# Nanobody mutations at a surface of Burkholderiales cytidine deaminase

The surface covered by the nanobody on its target, cytidine deaminase from Burkholderiales, brought together the enzyme's N-terminus, several β-strands with their adjoining loops, and a helical segment near the C-terminus.

Target sequence: MTHHALIEAAKAAREKAYAPYSNFKVGAALVTNDGKVFHGCNVENASYGLCNCAERTALFSALAAGYRPGEFAAIAVVGETHGPIAPCGACRQVMIELGKPTLEVVLTNMQGDVRVTSAGDLLPDAFYLA

Starting nanobody (VHH) sequence: QVQLQESGGGLVQAGGSLRLSCAASGNTSGLYNMGWYRQAPGKEREFVAAITRRGYTNYADSVKGRFTISRDNAKNTVYLQMNSLKPEDTAVYYCASLALEYWGQGTQVTVSS

The two are predicted to dock like this:
Amino acid sequence: MTHHALIEAAKAAREKAYAPYSNFKVGAALVTNDGKVFHGCNVENASYGLCNCAERTALFSALAAGYRPGEFAAIAVVGETHGPIAPCGACRQVMIELGKPTLEVVLTNMQGDVRVTSAGDLLPDAFYLA
Amino acid sequence: QVQLQESGGGLVQAGGSLRLSCAASGNTSGLYNMGWYRQAPGKEREFVAAITRRGYTNYADSVKGRFTISRDNAKNTVYLQMNSLKPEDTAVYYCASLALEYWGQGTQVTVSS
Repeated sequence: MTHHALIEAAKAAREKAYAPYSNFKVGAALVTNDGKVFHGCNVENASYGLCNCAERTALFSALAAGYRPGEFAAIAVVGETHGPIAPCGACRQVMIELGKPTLEVVLTNMQGDVRVTSAGDLLPDAFYLA
Repeated sequence: QVQLQESGGGLVQAGGSLRLSCAASGNTSGLYNMGWYRQAPGKEREFVAAITRRGYTNYADSVKGRFTISRDNAKNTVYLQMNSLKPEDTAVYYCASLALEYWGQGTQVTVSS
């Protein structure tokens, strides 16, 4: 699967976002090491601490389908931002725990700007429990 | 656009070592994370190891402690050092980008008992 195809999947997922409070829609598409794709979109709540990001939705769905940490090749994340979207700190922690530092992260926007990085580069010196 | 070429496969006795190389050519500016996969006869392709541009690594449980992935960014080359080889490591080994966009043609590794 190309970066372009993964980004298009993330854009399609973004259209399903539930974001009535911010009107800021985010989509994510996660590809596994064996080529299966999982999708996510952000889901807001009136209690803002209960909001769930697109990245977390995609990763949680993959584990619920039976995939285990470290079995993911890449995730694309898209939002309507000036430059490529920046994942929040909570999503960076989830991506590094479930995707490991090697998870490739493709960050983009609705204008075609793309930044390719990794979960490890997004969260250096991440917190772990042994 | 990007071509990946594996080398270094061959026949080796159990307990032996091999070093695989993966040379990338073409427009390599988009190659951030690279990995090794393998496929034994009659089995699905499975993940072996991955490395990021900055050197973070991840390994399948079956190879941890025996295999080491490394890279030389100046040469656009990724290596897999395979030590303490077992007959169950026999497979075709593929180099790939982690988005699974580009794949090499594969190199055969055969471990005899």

Every structure and effect reported here came from computational prediction of the interface, not from measurement. Residues were numbered sequentially along each chain, without an antibody numbering scheme. Each variant was made from, and compared with, the best design up to that point, called the current lead.

## 1. Asn58→Thr

Asn58→Thr, in the binder's CDR2, ranked lower than the starting design and was dropped. The mutation exchanged an amide for a β-branched side chain bearing a hydroxyl. Neither design could be placed reliably on the target, so contacts offered no explanation.

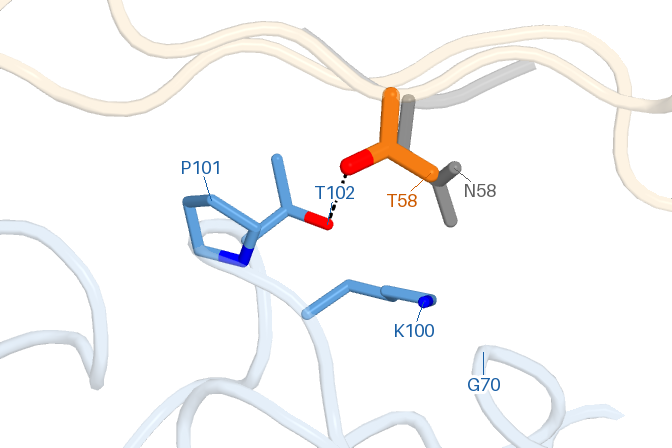
Binder Asn58→Thr, with the old side chain in gray, the new one in orange, and target Gly70, Lys100, Pro101 and Thr102 in blue. Here and below, any dashes link polar atoms that lie close in one sampled model; the text follows the consensus of the predictions, so the two can differ.

## 2. Arg54→Leu

The CDR2 mutation Arg54→Leu lowered the ranking, and the starting design remained the current lead. A long, positively charged side chain gave way to a shorter hydrophobic one. The binding orientation was uncertain both before and after, so no particular interaction could be blamed.

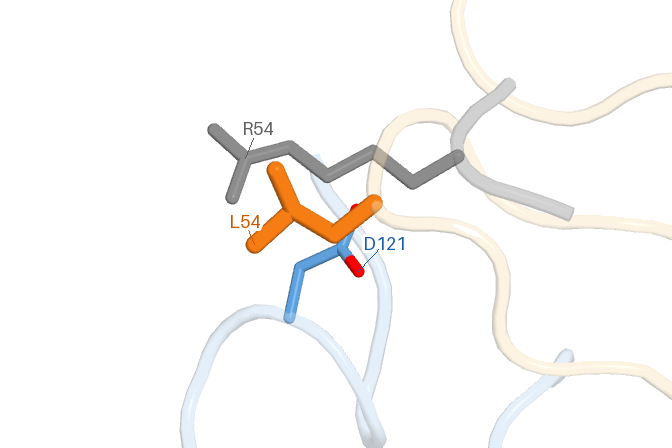
Binder Arg54→Leu, shown with target Asp121.

## 3. Ala99→Met

With Ala99→Met in CDR3, the binder ranked lower, and alanine was retained. Methionine put a long, flexible side chain in place of a methyl group, but the modelled complex remained too uncertain to interpret.

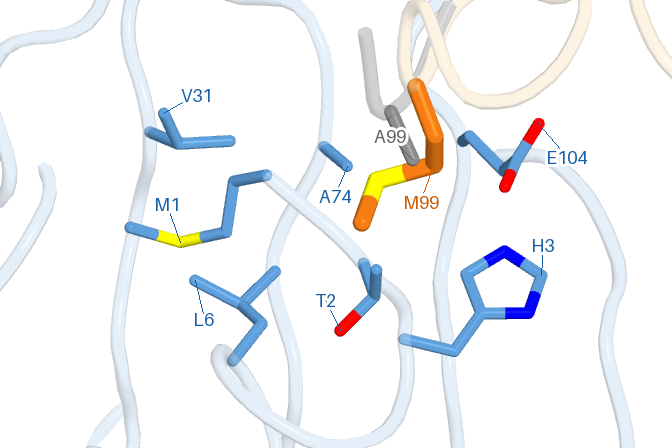
Binder Ala99→Met, shown with target Met1, His3, Ala74 and Glu104.

## 4. Asn33→Arg

Asn33→Arg, in CDR1, ranked higher and became the current lead. The binder now adopted a well-defined position. Its Arg33 formed hydrogen bonds to target Asn33 and the backbone of target Thr102, and lay against target Ala73 and Glu104. Arginine's reach and its guanidinium group, a versatile hydrogen-bond donor, probably let it bridge target loops that the shorter asparagine could not span.

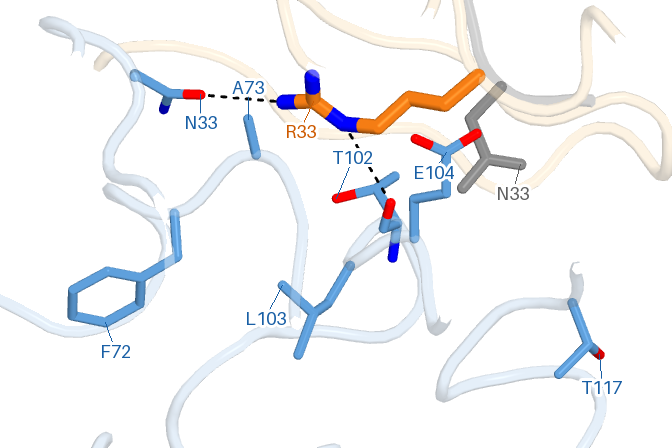
Binder Asn33→Arg, shown with target Asn33, Phe72, Ala73, Thr102 and Glu104.

## 5. Leu98→Arg

The ranking rose with Leu98→Arg in CDR3, which was carried forward alongside binder Arg33. Leucine had only grazed target Met1, His3 and Glu104, whereas arginine packed against His3. Elsewhere, binder Tyr32 gained contact with target Ser118 and a hydrogen bond to target Asp121. A long, charged side chain may have suited the polar surroundings of position 98 better than leucine did.

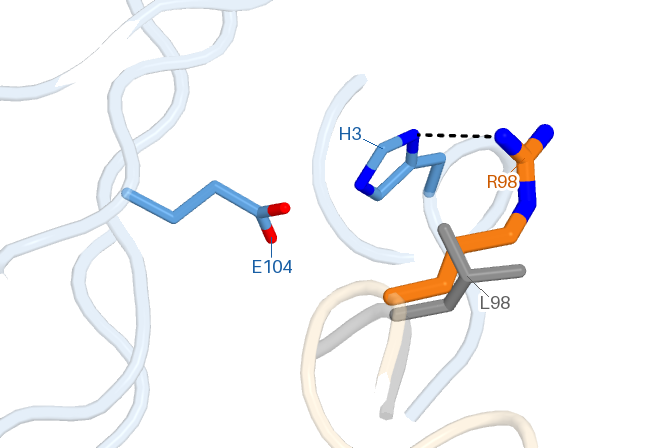
Binder Leu98→Arg, shown with target His3 and Glu104.

## 6. Leu100→Phe

Leu100→Phe, in CDR3, ranked about level with the current lead and was not adopted. Phenylalanine preserved leucine's packing against target Asn33 and Ala73, reached target Val31, and added a backbone-to-backbone hydrogen bond with target Met1. However, binder Glu101 lost its hydrogen bond to the backbone of target His3. The gains and the loss may have offset each other.

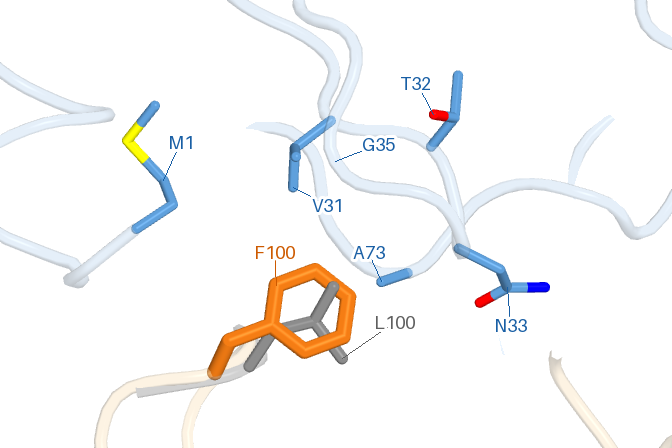
Binder Leu100→Phe, shown with target Met1, Val31, Asn33 and Ala73.

## 7. Tyr56→Thr

The variant carrying Tyr56→Thr in CDR2 ranked lower and was set aside. Tyrosine had rested on target Pro101 and Gly120 and hydrogen-bonded to the Gly120 backbone. Threonine kept only the Pro101 contact, although binder Ala50 newly touched target Thr102. Proline and glycine offer good surfaces for an aromatic ring, and threonine was probably too small to cover both.

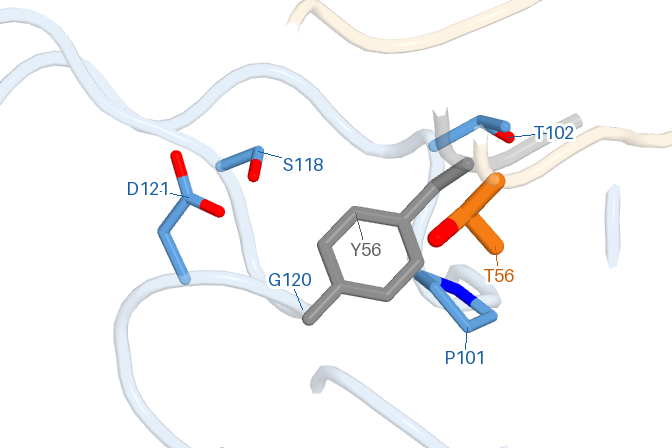
Binder Tyr56→Thr, shown with target Pro101, Thr102 and Gly120.

## 8. Leu100→Trp

Leu100→Trp ranked far lower, so leucine stayed in CDR3. Tryptophan gave up the contact with target Ala73, lying instead along target Asn33, Asp34 and Gly35 and hydrogen-bonding to the Asn33 backbone. Its neighbors also lost hydrogen bonds, from the backbone of binder Ala99 to target Glu104 and from binder Glu101 to the backbone of target His3. The bulky indole apparently could not fit without disturbing the surrounding loop.

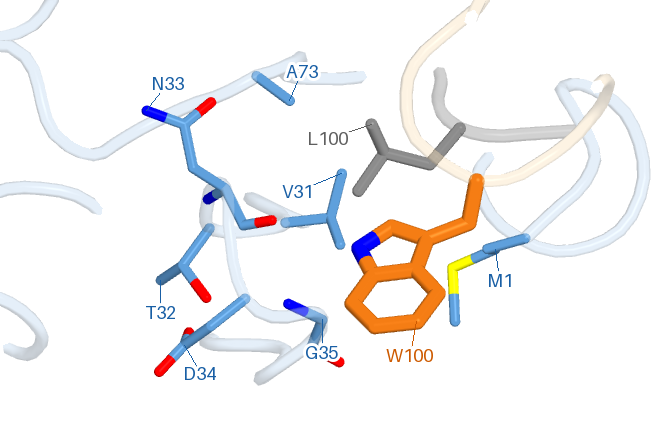
Binder Leu100→Trp, shown with target Asn33, Asp34, Gly35 and Ala73.

## 9. Tyr32→Asn

Tyr32→Asn, in CDR1, ranked higher and joined Arg33 and Arg98 in the current lead. Tyrosine had packed against target Thr117 and Ser118 and hydrogen-bonded to target Asp121. Asparagine made only glancing contact with those residues and target Glu104, but the adjacent binder Arg33 gained a hydrogen bond to the backbone of target Phe72. The smaller side chain may have let Arg33 settle more favorably, outweighing the loss of tyrosine's own contacts.

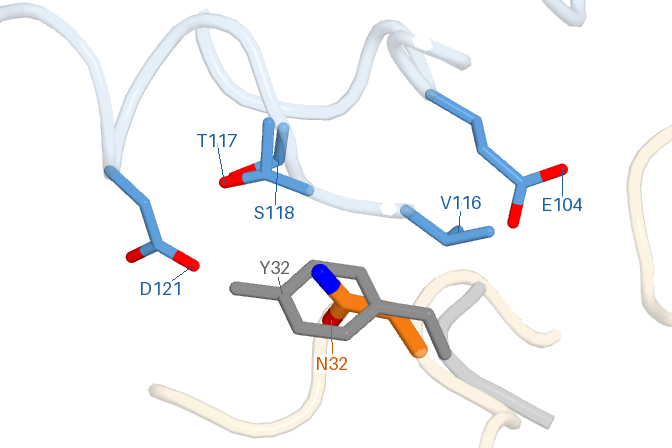
Binder Tyr32→Asn, shown with target Glu104, Thr117, Ser118 and Asp121.

## 10. Tyr56→Arg

Introducing Tyr56→Arg into CDR2 lowered the ranking, and the mutation was not kept. Arginine maintained the packing against target Pro101 and Gly120 and the hydrogen bond to the Gly120 backbone, while adding a salt bridge to target Asp121. Binder Asn58 also gained contact with target Lys100, as did binder Leu100 with target Asn33. These contacts did not explain the decline. Possibly a flexible chain was a poorer match for this patch than a rigid ring.

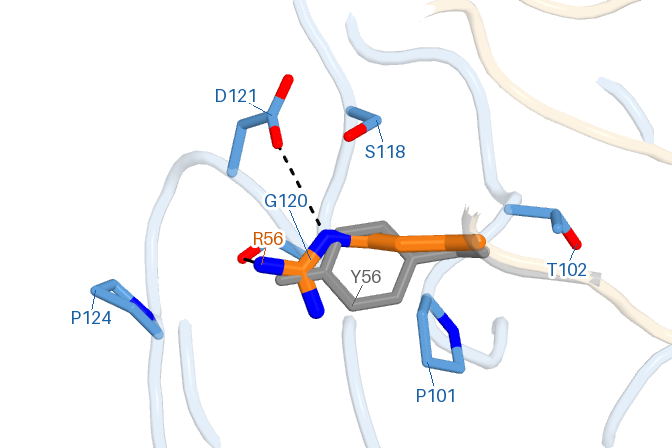
Binder Tyr56→Arg, shown with target Pro101, Gly120 and Asp121.

## 11. Tyr56→Phe

Tyr56→Phe left the ranking essentially unchanged, and the current lead kept tyrosine. The ring still covered target Pro101 and Gly120, but without the hydroxyl it made no hydrogen bond to the Gly120 backbone. A hydrogen bond that binder Arg98 made to target His3 in the current lead also disappeared. The result suggested that the ring mattered more than its hydroxyl.

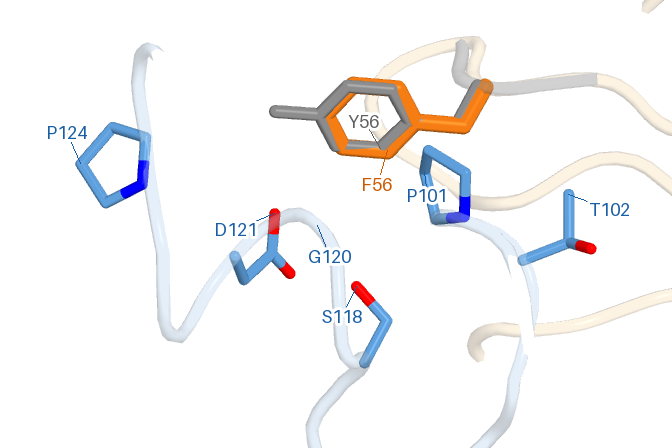
Binder Tyr56→Phe, shown with target Pro101 and Gly120.

## 12. Leu100→Phe

Leu100→Phe, now in a binder carrying Asn32, again ranked about the same as the current lead and was not retained. Here leucine contacted target Ala73, while phenylalanine also reached target Val31 and Asn33 and formed a main-chain hydrogen bond with target Met1. The backbone of binder Arg33 gained a hydrogen bond to target Glu104. Why these additions brought no benefit was not evident from the contacts.

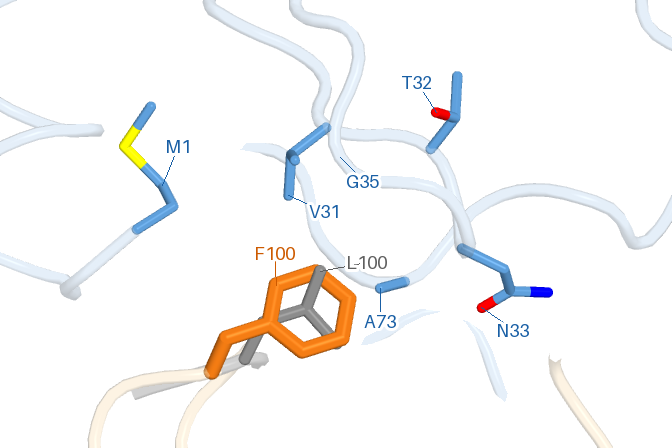
Binder Leu100→Phe, shown with target Met1, Val31, Asn33 and Ala73.

## 13. Glu101→Leu

The CDR3 variant Glu101→Leu ranked far lower and was discarded. Glutamate had engaged the target's N-terminus through a main-chain hydrogen bond with Met1, packing against Thr2 and a hydrogen bond to the His3 backbone. Leucine retained only the Thr2 contact. A carboxylate can accept hydrogen bonds from exposed backbone amides at the start of a helix, where target His3 sat, and leucine's inability to do so probably contributed to the large drop.

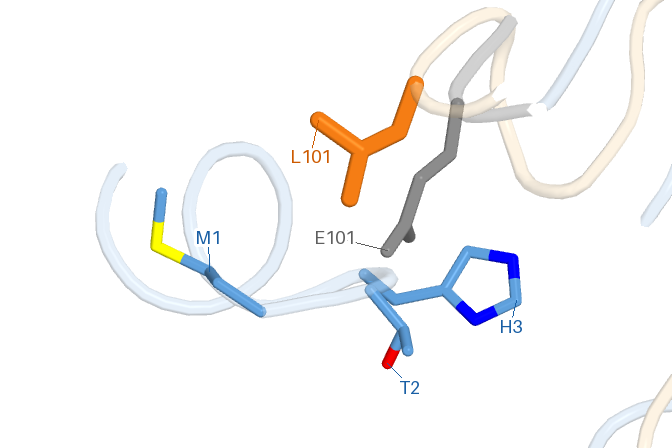
Binder Glu101→Leu, shown with target Met1, Thr2 and His3.

## 14. Ala99→Ile

Ala99→Ile, in CDR3, ranked below the current lead and was rejected. Alanine's backbone hydrogen bond to target Glu104 gave way to packing against target Met1, His3 and Ala74. In addition, binder Arg33 lost its bond to the backbone of target Phe72, binder Leu100 left target Ala73, and binder Glu101 lost its main-chain bond with target Met1. The branched side chain seemed to make room for itself at its neighbors' expense.

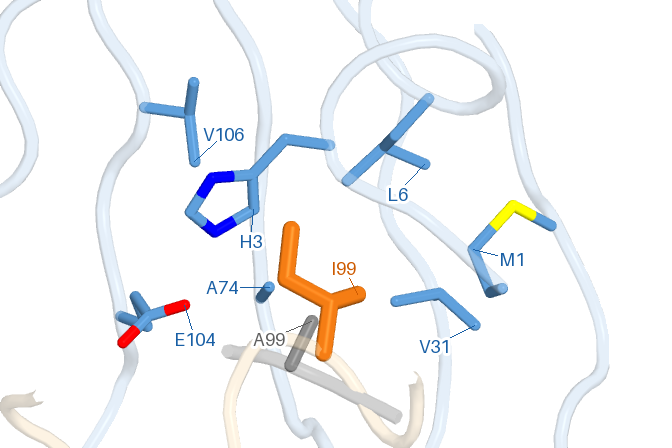
Binder Ala99→Ile, shown with target Met1, His3, Ala74 and Glu104.

## 15. Leu100→Pro

The ranking fell sharply with Leu100→Pro, which was not carried forward. Proline contacted target His3 instead of Ala73, and the interface rearranged. Binder Arg33, Tyr37 and Arg98 lost their hydrogen bonds to target Phe72, Asn33 and His3, respectively. New bonds linked the Arg33 backbone to target Glu104 and Arg98 to the backbone of target Asn33, and binder Tyr56 touched target Thr102. Proline restricts backbone geometry and lacks an amide hydrogen, so it probably forced CDR3 into a less suitable shape.

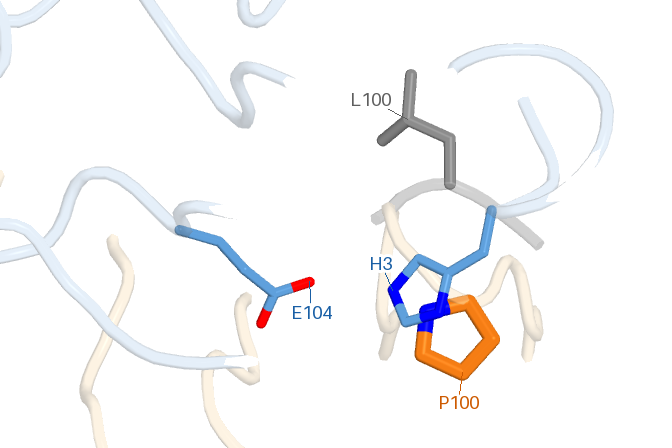
Binder Leu100→Pro, with the old binder superimposed on the new pose, shown with target His3 and Glu104.

## 16. Ala99→Asn

Ala99→Asn ranked far lower, leaving the current lead unchanged. Asparagine kept the backbone hydrogen bond to target Glu104 and added packing against target His3 and Ala74, but binder Glu101 lost its main-chain bond with target Met1. As with isoleucine, extra bulk may have disturbed the hold on the N-terminus. The cost of partly burying a polar amide could account for the steeper fall.

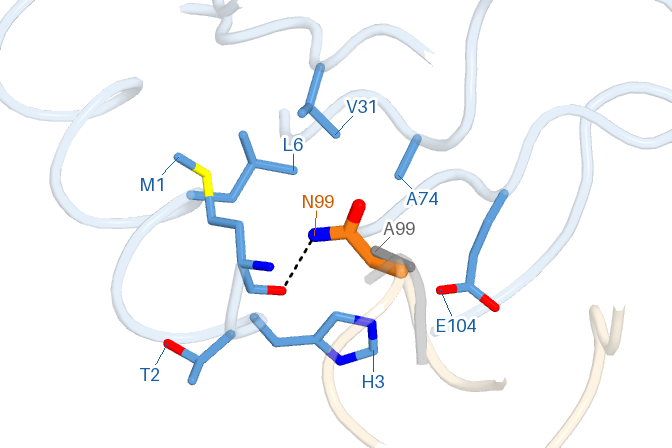
Binder Ala99→Asn, shown with target Met1, His3, Ala74 and Glu104.

## 17. Tyr56→Trp

With Tyr56→Trp in CDR2, the binder ranked on a par with the current lead, and tyrosine was retained. The indole covered target Pro101 and Gly120 and hydrogen-bonded to target Asp121 in place of the Gly120 backbone. Binder Asn58 and Leu100 gained contacts with target Lys100 and Asn33, respectively. Together with the other variants at this position, this suggested that an aromatic face mattered more than any particular polar partner.

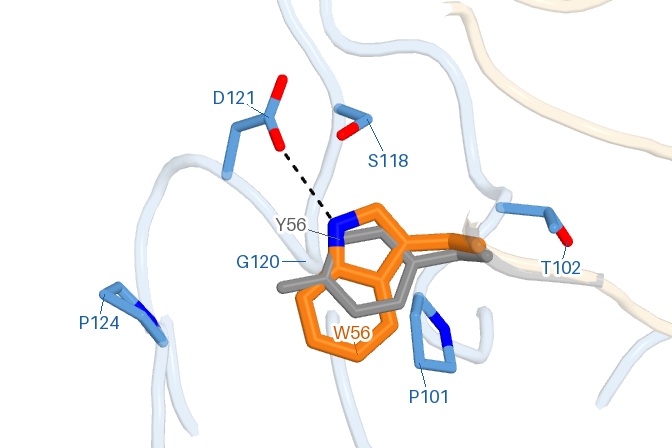
Binder Tyr56→Trp, shown with target Pro101, Gly120 and Asp121.

## The final design and the target's preferences

The best design overall carried Tyr32→Asn + Asn33→Arg + Leu98→Arg. It ranked far higher than the starting nanobody, and its interface was predicted with confidence.

Final sequence: QVQLQESGGGLVQAGGSLRLSCAASGNTSGLNRMGWYRQAPGKEREFVAAITRRGYTNYADSVKGRFTISRDNAKNTVYLQMNSLKPEDTAVYYCASRALEYWGQGTQVTVSS

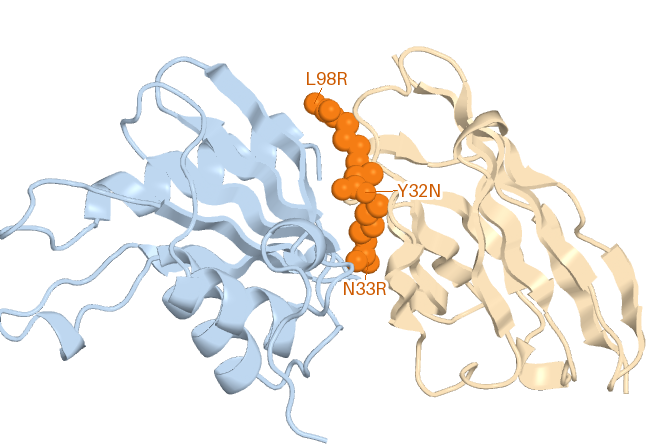
The whole final complex, with the target in pale blue, the binder in pale orange, and the side chains that differ from the start as orange spheres.

In CDR1, the predictions favored a long hydrogen-bond donor at position 33. Arginine there bonded to target Asn33 and the backbones of Phe72 and Thr102 while lying against Ala73 and Glu104. Beside it, the smaller asparagine was preferred to tyrosine at binder position 32. The binder's framework residues Tyr37 and Phe47, which were not varied, also converged on target Asn33.

In CDR3, the favored arrangement was arginine at 98 against target His3, a small alanine at 99 with its backbone bonded to target Glu104, leucine or phenylalanine at 100 over target Ala73, and glutamate at 101 holding the target's N-terminus.

In CDR2, the predictions favored an aromatic ring at 56 over target Pro101 and Gly120, with tyrosine, phenylalanine and tryptophan about equal. Around it, binder Arg54 formed a salt bridge with target Asp121, binder Thr52 and Asn58 met target Thr102, and Asn58 bonded to the backbone of target Gly70.

The predictions argued against enlarging binder Ala99, placing tryptophan or proline at 100, exchanging Glu101 for a hydrophobic residue such as leucine, or removing the ring at 56. Overall, they favored side chains that preserved their neighbors' hydrogen bonds to the target backbone over those that merely added contacts of their own.